The target is an exonuclease domain-containing protein from Euteleostomi.

Target sequence: MILRILAGKVVVGHAIYNDFKALKYFHPKELTRDTSKIPLLNRRGGFPENVAISLKRLVKELLHKDIQVGKSGHSSVEDARATMELYKVVEAEWEQHLLLNPEQE

Starting nanobody, numbered sequentially along the chain: QVKLEESGGGLVQAGGSLRLSCAASERLYGVTRMAWFRQAPGAEREFVAVIYKRADVAYYADSVKGRFTISRDNAKVTVYLQMNNLKREDTAVYFCAVKASENPRNPRKKELYWGQGTQVTVSS

The predicted pose of the binder on its target:
Amino acid sequence: MILRILAGKVVVGHAIYNDFKALKYFHPKELTRDTSKIPLLNRRGGFPENVAISLKRLVKELLHKDIQVGKSGHSSVEDARATMELYKVVEAEWEQHLLLNPEQE
Amino acid sequence: QVKLEESGGGLVQAGGSLRLSCAASERLYGVTRMAWFRQAPGAEREFVAVIYKRADVAYYADSVKGRFTISRDNAKVTVYLQMNNLKREDTAVYFCAVKASENPRNPRKKELYWGQGTQVTVSS
Repeated sequence: MILRILAGKVVVGHAIYNDFKALKYFHPKELTRDTSKIPLLNRRGGFPENVAISLKRLVKELLHKDIQVGKSGHSSVEDARATMELYKVVEAEWEQHLLLNPEQE
Repeated sequence: QVKLEESGGGLVQAGGSLRLSCAASERLYGVTRMAWFRQAPGAEREFVAVIYKRADVAYYADSVKGRFTISRDNAKVTVYLQMNNLKREDTAVYFCAVKASENPRNPRKKELYWGQGTQVTVSS
């Protein structure tokens, strides 16, 4: 699920780059946090660092929660909340990484 | 040369509070983030907090969450760190850092600029 934030906001989402690309929407990379592309989350969950892992799997391993349960599919609110909680696991370390390793825009 | 000037450090008892300030020179453009780091004797420099200038969002190291608050001045390139309930483990030289550009013609190419540090000492 995508956390969609107005211009000038930090956006946290899972696989959100794909959604931006499909919508032809450009959000600055320095303000984007895609939990499917954060190697530290994979490492802490015991996954290969350079493989995209589903939100459901990361949440189960790192937060010990099951999301997207049942036959109705995904809830965008549930996914957005879970993605925010997931990011908080690595928040300090990842924000430090981004600060120290500048990305040109 | 760009200079960052920290102030507000000093000696304080455990449980006490200090407020650090850091002012950046007017020669910085396109400021996006302002941050604090600290370094205890014999240790590596460690992240404390960062605030995004345009977004009202801040991030903290786990060791300081709930005790420290980073803030900024809307009109100037000035960042603050309010440190409450200080512990001996908070003793360090505190450095401010600002992500910005020195080139007004290319403010999108950003570098991290560091201050010289201010000592904070927490006694029992």

The structures and changes in binding described here are all computed predictions, not measurements.

Round 1. How would you classify Y52H/R54Y/A55N: affinity-enhancing, affinity-reducing or neutral?

Result: Affinity-reducing, as predicted against the starting design. In the binder's CDR2, Y52 packs against target L31 and hydrogen-bonds to target R33 and E95, while R54 has no steady partner and A55 grazes target G8. The shorter histidine may not reach tyrosine's partners, but the variant cannot be placed reliably, so the cause is uncertain. The starting sequence remains the working design.

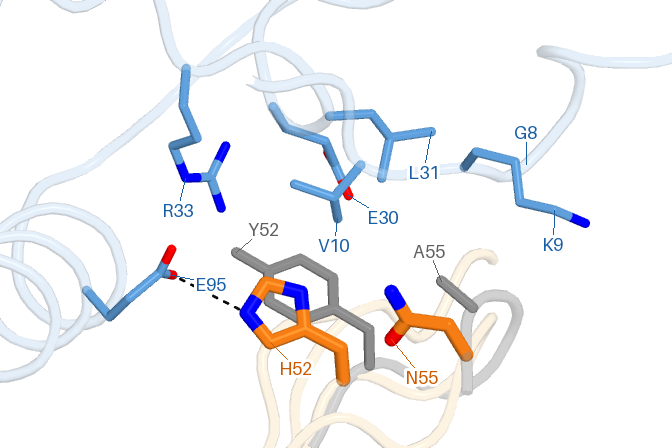
Y52H and A55N near target G8, L31, R33 and E95, with old side chains gray, new ones orange and target residues blue. Here and below, any dashes link polar atoms that lie close in one sampled model; the text counts only contacts that most of the models share.

Round 2. Does R54K/P107L/L112V leave the binder's affinity intact?

Result: Yes, predicted affinity is about the same. K54 brushes target G8 and E30, and CDR3 position 107 makes no steady contact with either side chain. Also in CDR3, the shorter V112 loosens leucine's packing on target L99 and L100. New contacts from binder F37 to target Q96 and binder K99 to the target L98 backbone may compensate. The substitutions are not kept.

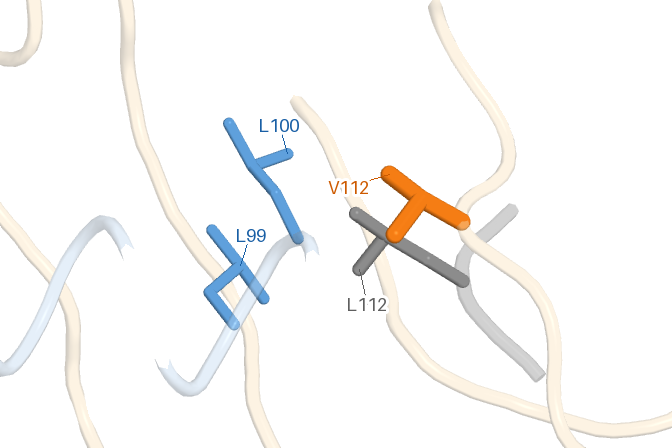
L112V beside target L99 and L100.

Round 3. Does R54K alone improve complementarity with the target?

Result: No, modelled binding is essentially unchanged. Lysine preserves the positive charge and only grazes target G8, where arginine has no lasting contact, so little is gained or lost. The working design keeps R54.

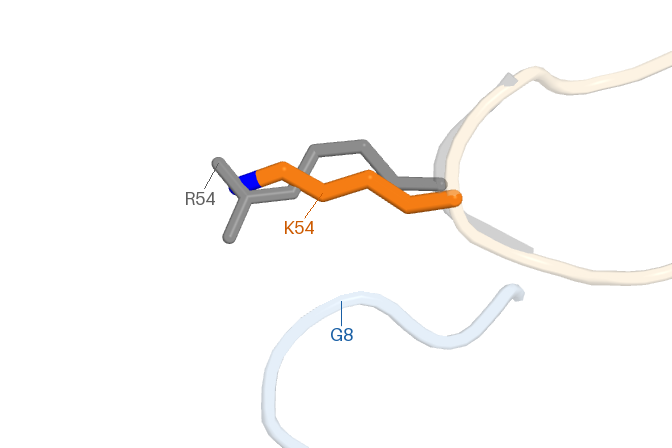
R54K near target G8.

Round 4. What verdict would you give T32R/R33Y/A55N?

Result: Unfavourable; predicted binding goes down sharply. In the binder's CDR1, T32 lightly touches target E30 and R33 packs against target L99. A long arginine and a rigid ring might crowd this area, but no dependable bound arrangement emerges to show which substitution is responsible. All are discarded.

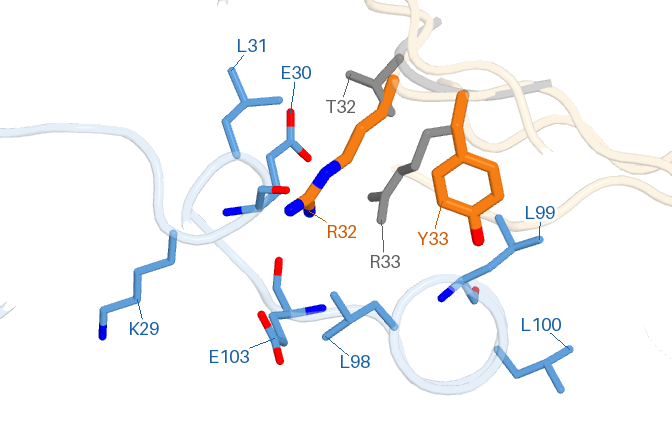
R33Y and T32R near target E30 and L99, with the variant laid onto the earlier design's pose.

Round 5. Can you tell whether R33Q/V57R/Y59F improves or worsens binding?

Result: It improves predicted binding. Binder Q33 retains the packing on target L99 without arginine's charge. In CDR2, V57 only skims target V10, whereas R57 packs against it and reaches target E91 for a salt bridge. F59 rests on target E91 and E95 as tyrosine does, so the hydroxyl appears dispensable. Binder R54 also gains target L31, and binder K99 bonds to the target L98 backbone. Arginine's reach is a plausible benefit, though the credit cannot be divided. All three enter the working design.

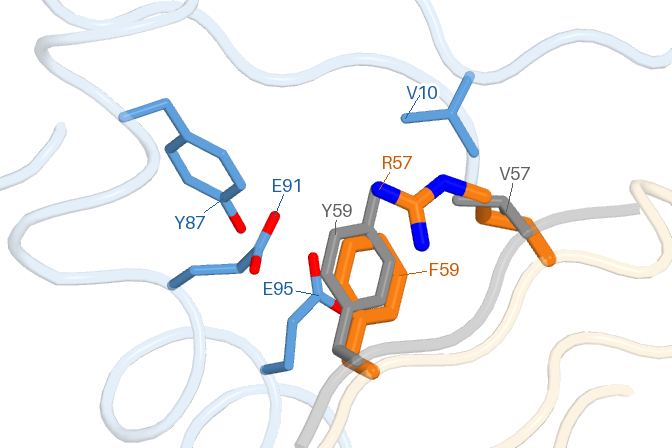
Y59F and V57R beside target V10, E91 and E95.

Round 6. Would Y52V make the binder better?

Result: Probably, yes; predicted binding improves. Tyrosine's hydrogen bonds to target R33 and E95 give way to valine's faint contacts with target E30, L31, R33 and E95, and binder R57 loses its salt bridge to target E91. These losses do not explain the gain. Perhaps a smaller side chain lets CDR2 settle more comfortably against the target. V52 is carried forward.

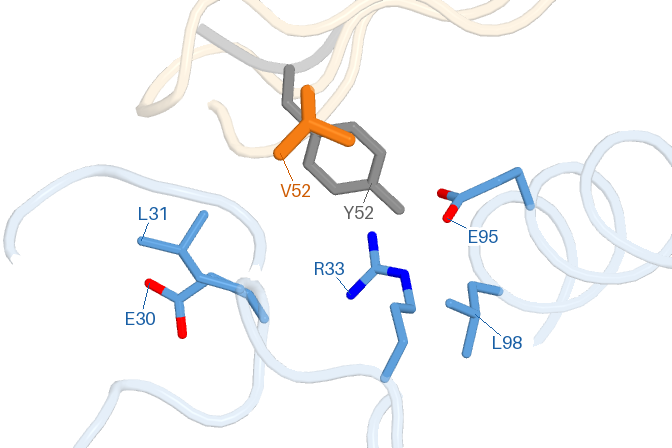
Y52V among target E30, L31, R33 and E95.

Round 7. Is R54S/F59M/L112R affinity-enhancing, affinity-reducing or neutral?

Result: Strongly affinity-reducing in the prediction. In the working design, R54 now packs against target P28 and L31 and forms a salt bridge with target E30, which serine cannot reproduce. Methionine replaces the flat ring lying on target E91 and E95, and R112 puts a charge where leucine meets target L99 and L100. Any of these could hurt, but the variant's position on the target is unresolved. None is kept.

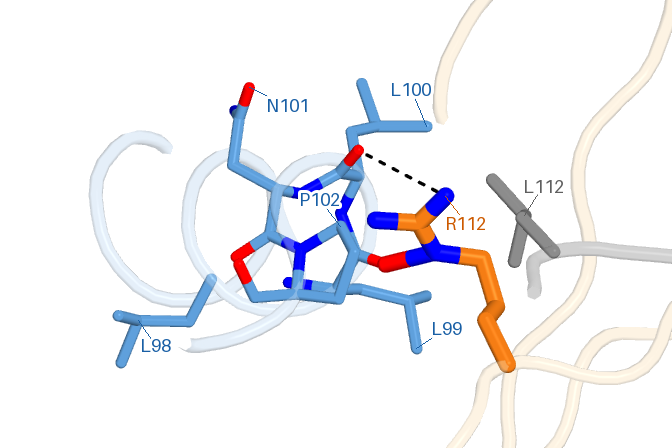
L112R near target L99 and L100.

Round 8. Does affinity survive V50R/V52N/A55R?

Result: No, predicted affinity drops steeply. These small, nonpolar CDR2 residues sit close to the target: V50 grazes target E95, V52 lightly meets the surface around target L31, and A55 packs on target K9. The arginines may be too bulky, and R55 could repel that lysine. With no trustworthy pose, these remain guesses. The working design stands.

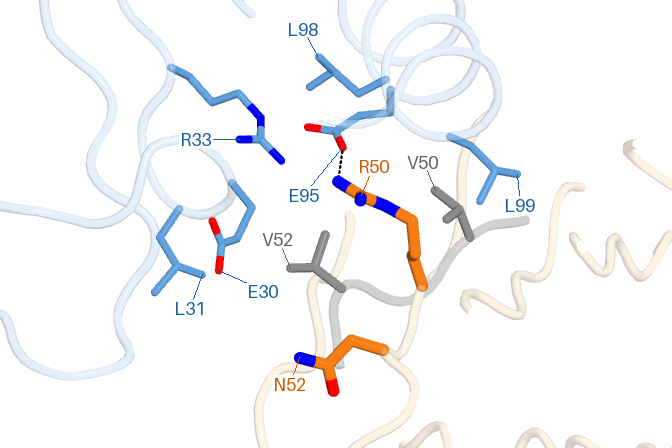
V50R and V52N near target L31, R33 and E95.

Round 9. Does K53W/R54K/L112V give a better fit to the target?

Result: Yes, modelled binding improves. CDR2 position 53 has no steady target contact as either lysine or tryptophan. K54 keeps the salt bridge to target E30 but gives up packing on P28 and L31, and V112 only brushes target L99 and L100. Binder T32 and V52 now pack on target E30 and V10, respectively, while binder K99 loses its hydrogen bond to the target L99 backbone. The new packing suggests a shift in how the loops sit, but no single substitution can be credited. All three join the working design.

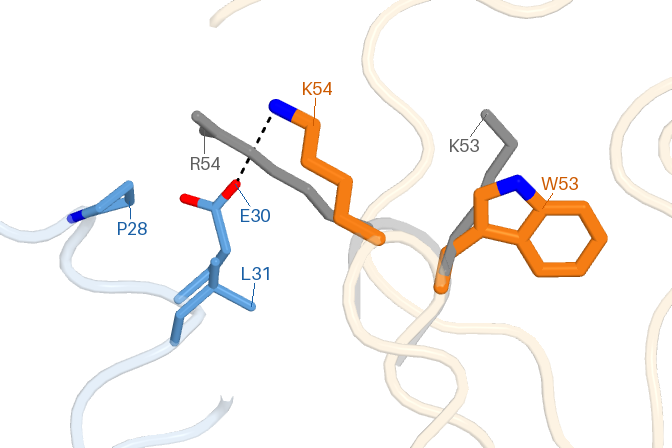
R54K and K53W near target P28, E30 and L31.

Round 10. What is your verdict on T32N/F59W/R108P?

Result: Unfavourable; computed binding falls a long way. W59 retains the packing on target E91 and E95, adds V10 and hydrogen-bonds to E91. Binder Q33 and K110 also gain polar contacts. However, N32 loosens threonine's hold on target E30, and P108 removes a CDR3 salt bridge to target E105. In the binder framework, F47 loses target A92 and K65 loses its salt bridge to target E91. The larger ring may displace its neighbours, or proline may distort CDR3. The variant is set aside.

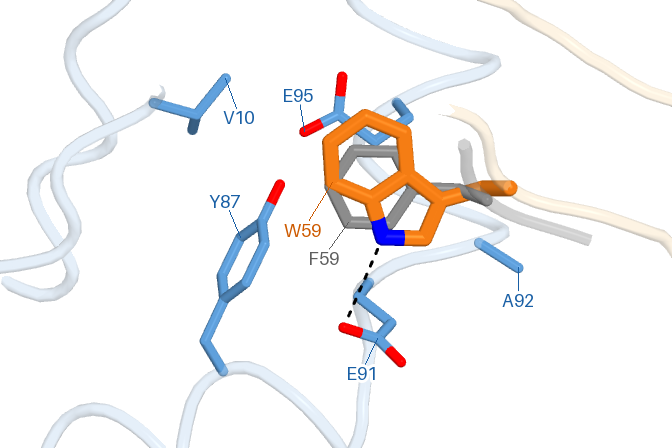
F59W beside target V10, E91, A92 and E95.

Round 11. Does F59Y/S101A/R108G improve or worsen binding?

Result: It worsens predicted binding. Y59 packs on target E91 and E95 just as phenylalanine does, and CDR3 position 101 has no steady contact before or after. G108 exchanges the salt bridge with target E105 for a hydrogen bond between backbones. Losing that charge pair and making the loop more flexible could explain the decline, although R108G is not tested alone. The working design is unchanged.

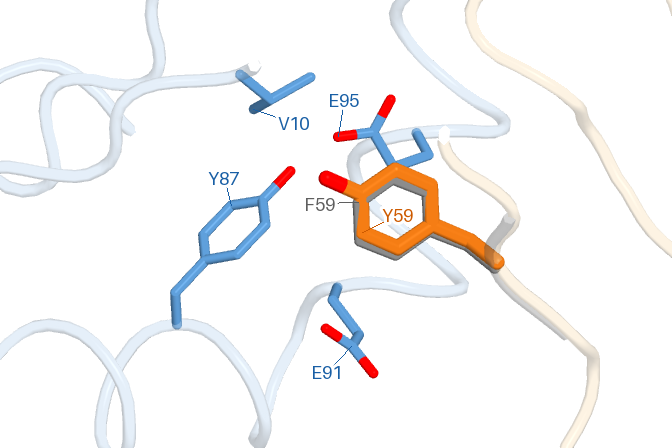
F59Y beside target E91 and E95.

Round 12. Would V52Y/F59Y/R108G make a better binder?

Result: Probably not; it looks far worse in the prediction. Y52 regains hydrogen bonds to target R33 and E95 in place of valine's packing on V10. Y59 keeps its contacts, while G108 loses target E105 and merely grazes E103. Binder K99 recovers a backbone bond, but binder T32 and K54 lose their hold on target E30, and A55 leaves target K9. Together with rounds 6 and 11, this suggests that tyrosine at 52 costs more in surrounding fit than its hydrogen bonds repay. None is adopted.

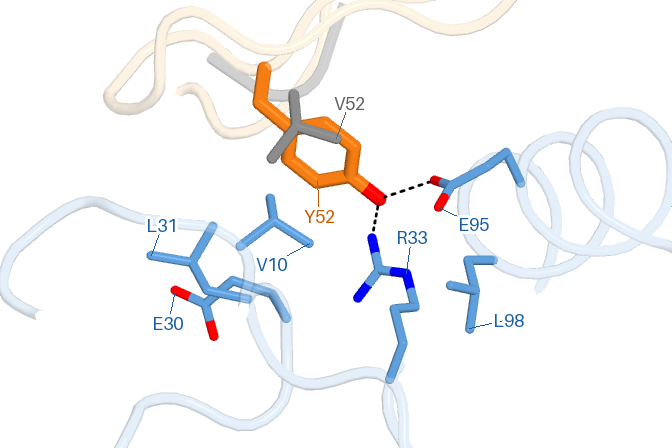
V52Y among target V10, E30, R33 and E95.

Round 13. Would you class K99V/E111F/V112N as affinity-enhancing, affinity-reducing or neutral?

Result: Affinity-reducing, by a large predicted margin. Binder K99, in CDR3, packs on target L99 and hydrogen-bonds to the backbone of target L98 and N101 at the end of a helix. Valine has neither the reach nor the amino group for those bonds. E111 has no steady partner, and N112 puts a polar group beside the target's leucines. Losing lysine is a plausible cause, but no convincing pose is available to check it. The working design stays.

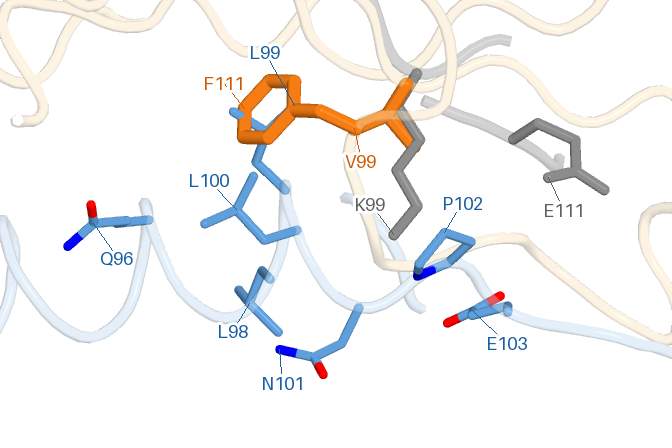
K99V and E111F near target L98, L99 and N101, with the variant laid onto the earlier design's pose.

Round 14. Does V112L leave affinity intact?

Result: Yes, computed affinity is about level. Leucine restores fuller packing on target L99 and L100, and binder K99 regains its bond to the target L99 backbone, yet these bring no clear advantage. Either hydrophobic side chain seems adequate here. V112 remains.

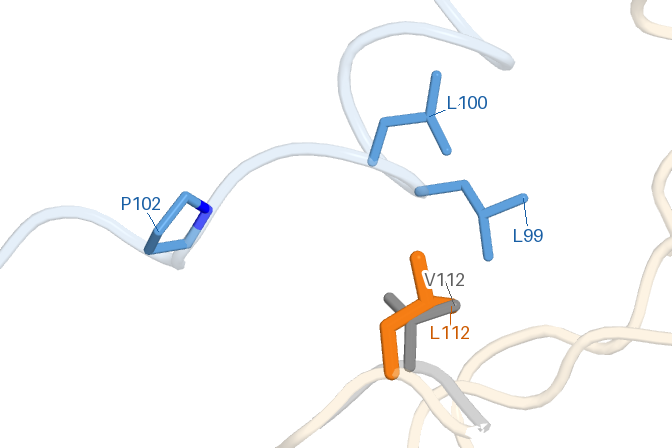
V112L beside target L99, L100 and P102.

Round 15. Does K54N improve complementarity at the interface?

Result: No, predicted binding is much the same. Lysine's salt bridge to target E30 is replaced by asparagine's glancing contacts with target G8 and E30. The bridge therefore seems to contribute little, perhaps because water competes for both charges. K54 is retained.

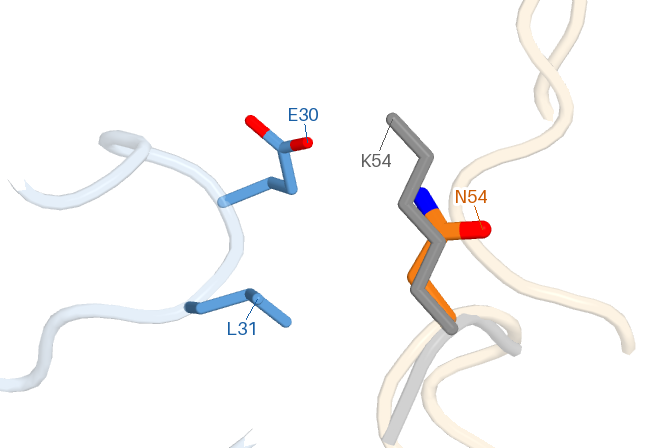
K54N near target E30 and L31.

Round 16. What verdict would you give A55Y/R57K/N106R?

Result: Unfavourable; modelled binding goes down. Y55 packs on target P28, E30 and L31 instead of alanine's partner, K9. K57 keeps arginine's packing on target V10 and adds a hydrogen bond to the G8 backbone, while CDR3 position 106 still has no steady contact. Meanwhile, binder T32 and K54 lose their hold on target E30, and V52 leaves target V10. The tyrosine may be pushing these residues out of place, though it is not tested alone. The substitutions are dropped.

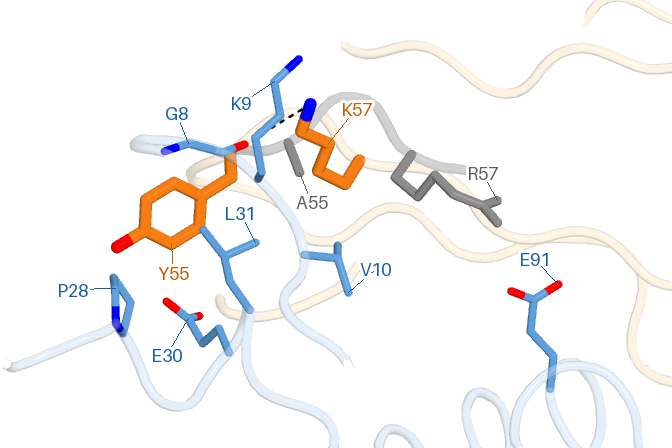
A55Y and R57K near target G8, K9, V10, E30 and L31.

The best design overall is the working design from round 9, carrying R33Q/Y52V/K53W/R54K/V57R/Y59F/L112V. It is predicted to bind far better than the start, with moderate confidence in the modelled interface.

Final sequence: QVKLEESGGGLVQAGGSLRLSCAASERLYGVTQMAWFRQAPGAEREFVAVIVWKADRAFYADSVKGRFTISRDNAKVTVYLQMNNLKREDTAVYFCAVKASENPRNPRKKEVYWGQGTQVTVSS

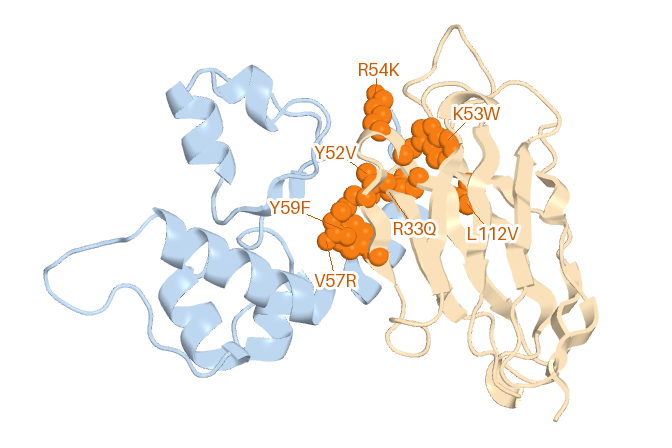
The final complex, with the target pale blue, the binder pale orange and side chains that differ from the start as orange spheres.

The predictions favor a binder that covers the target helix from E91 to L100 with aromatic side chains. Framework F37, F47 and W114, never varied here, together meet target A92, Q96, L99 and L100, while F59 lies on E91 and E95. Binder Q33 packs on target L99, lysine at 99 bonds to the backbone at the helix end, and either valine or leucine serves at 112. Positive charges at binder 65 and 108 pair with target E91 and E105.

Against the target loops, the predictions favor compact residues: T32 on target E30, A55 on target K9 and, best supported, V52 on target V10, where the longer R57 also packs. Position 54 accepts lysine or asparagine, and W53 comes with an improvement but has no clear contact role. The changes to avoid are tyrosine at 52 and, more tentatively because they appear only in combinations, extra bulk at 32, 50, 55 or 59, polar residues at 112, and removal of binder K99 or R108. Added hydrogen bonds do not reliably help when the surrounding packing is lost.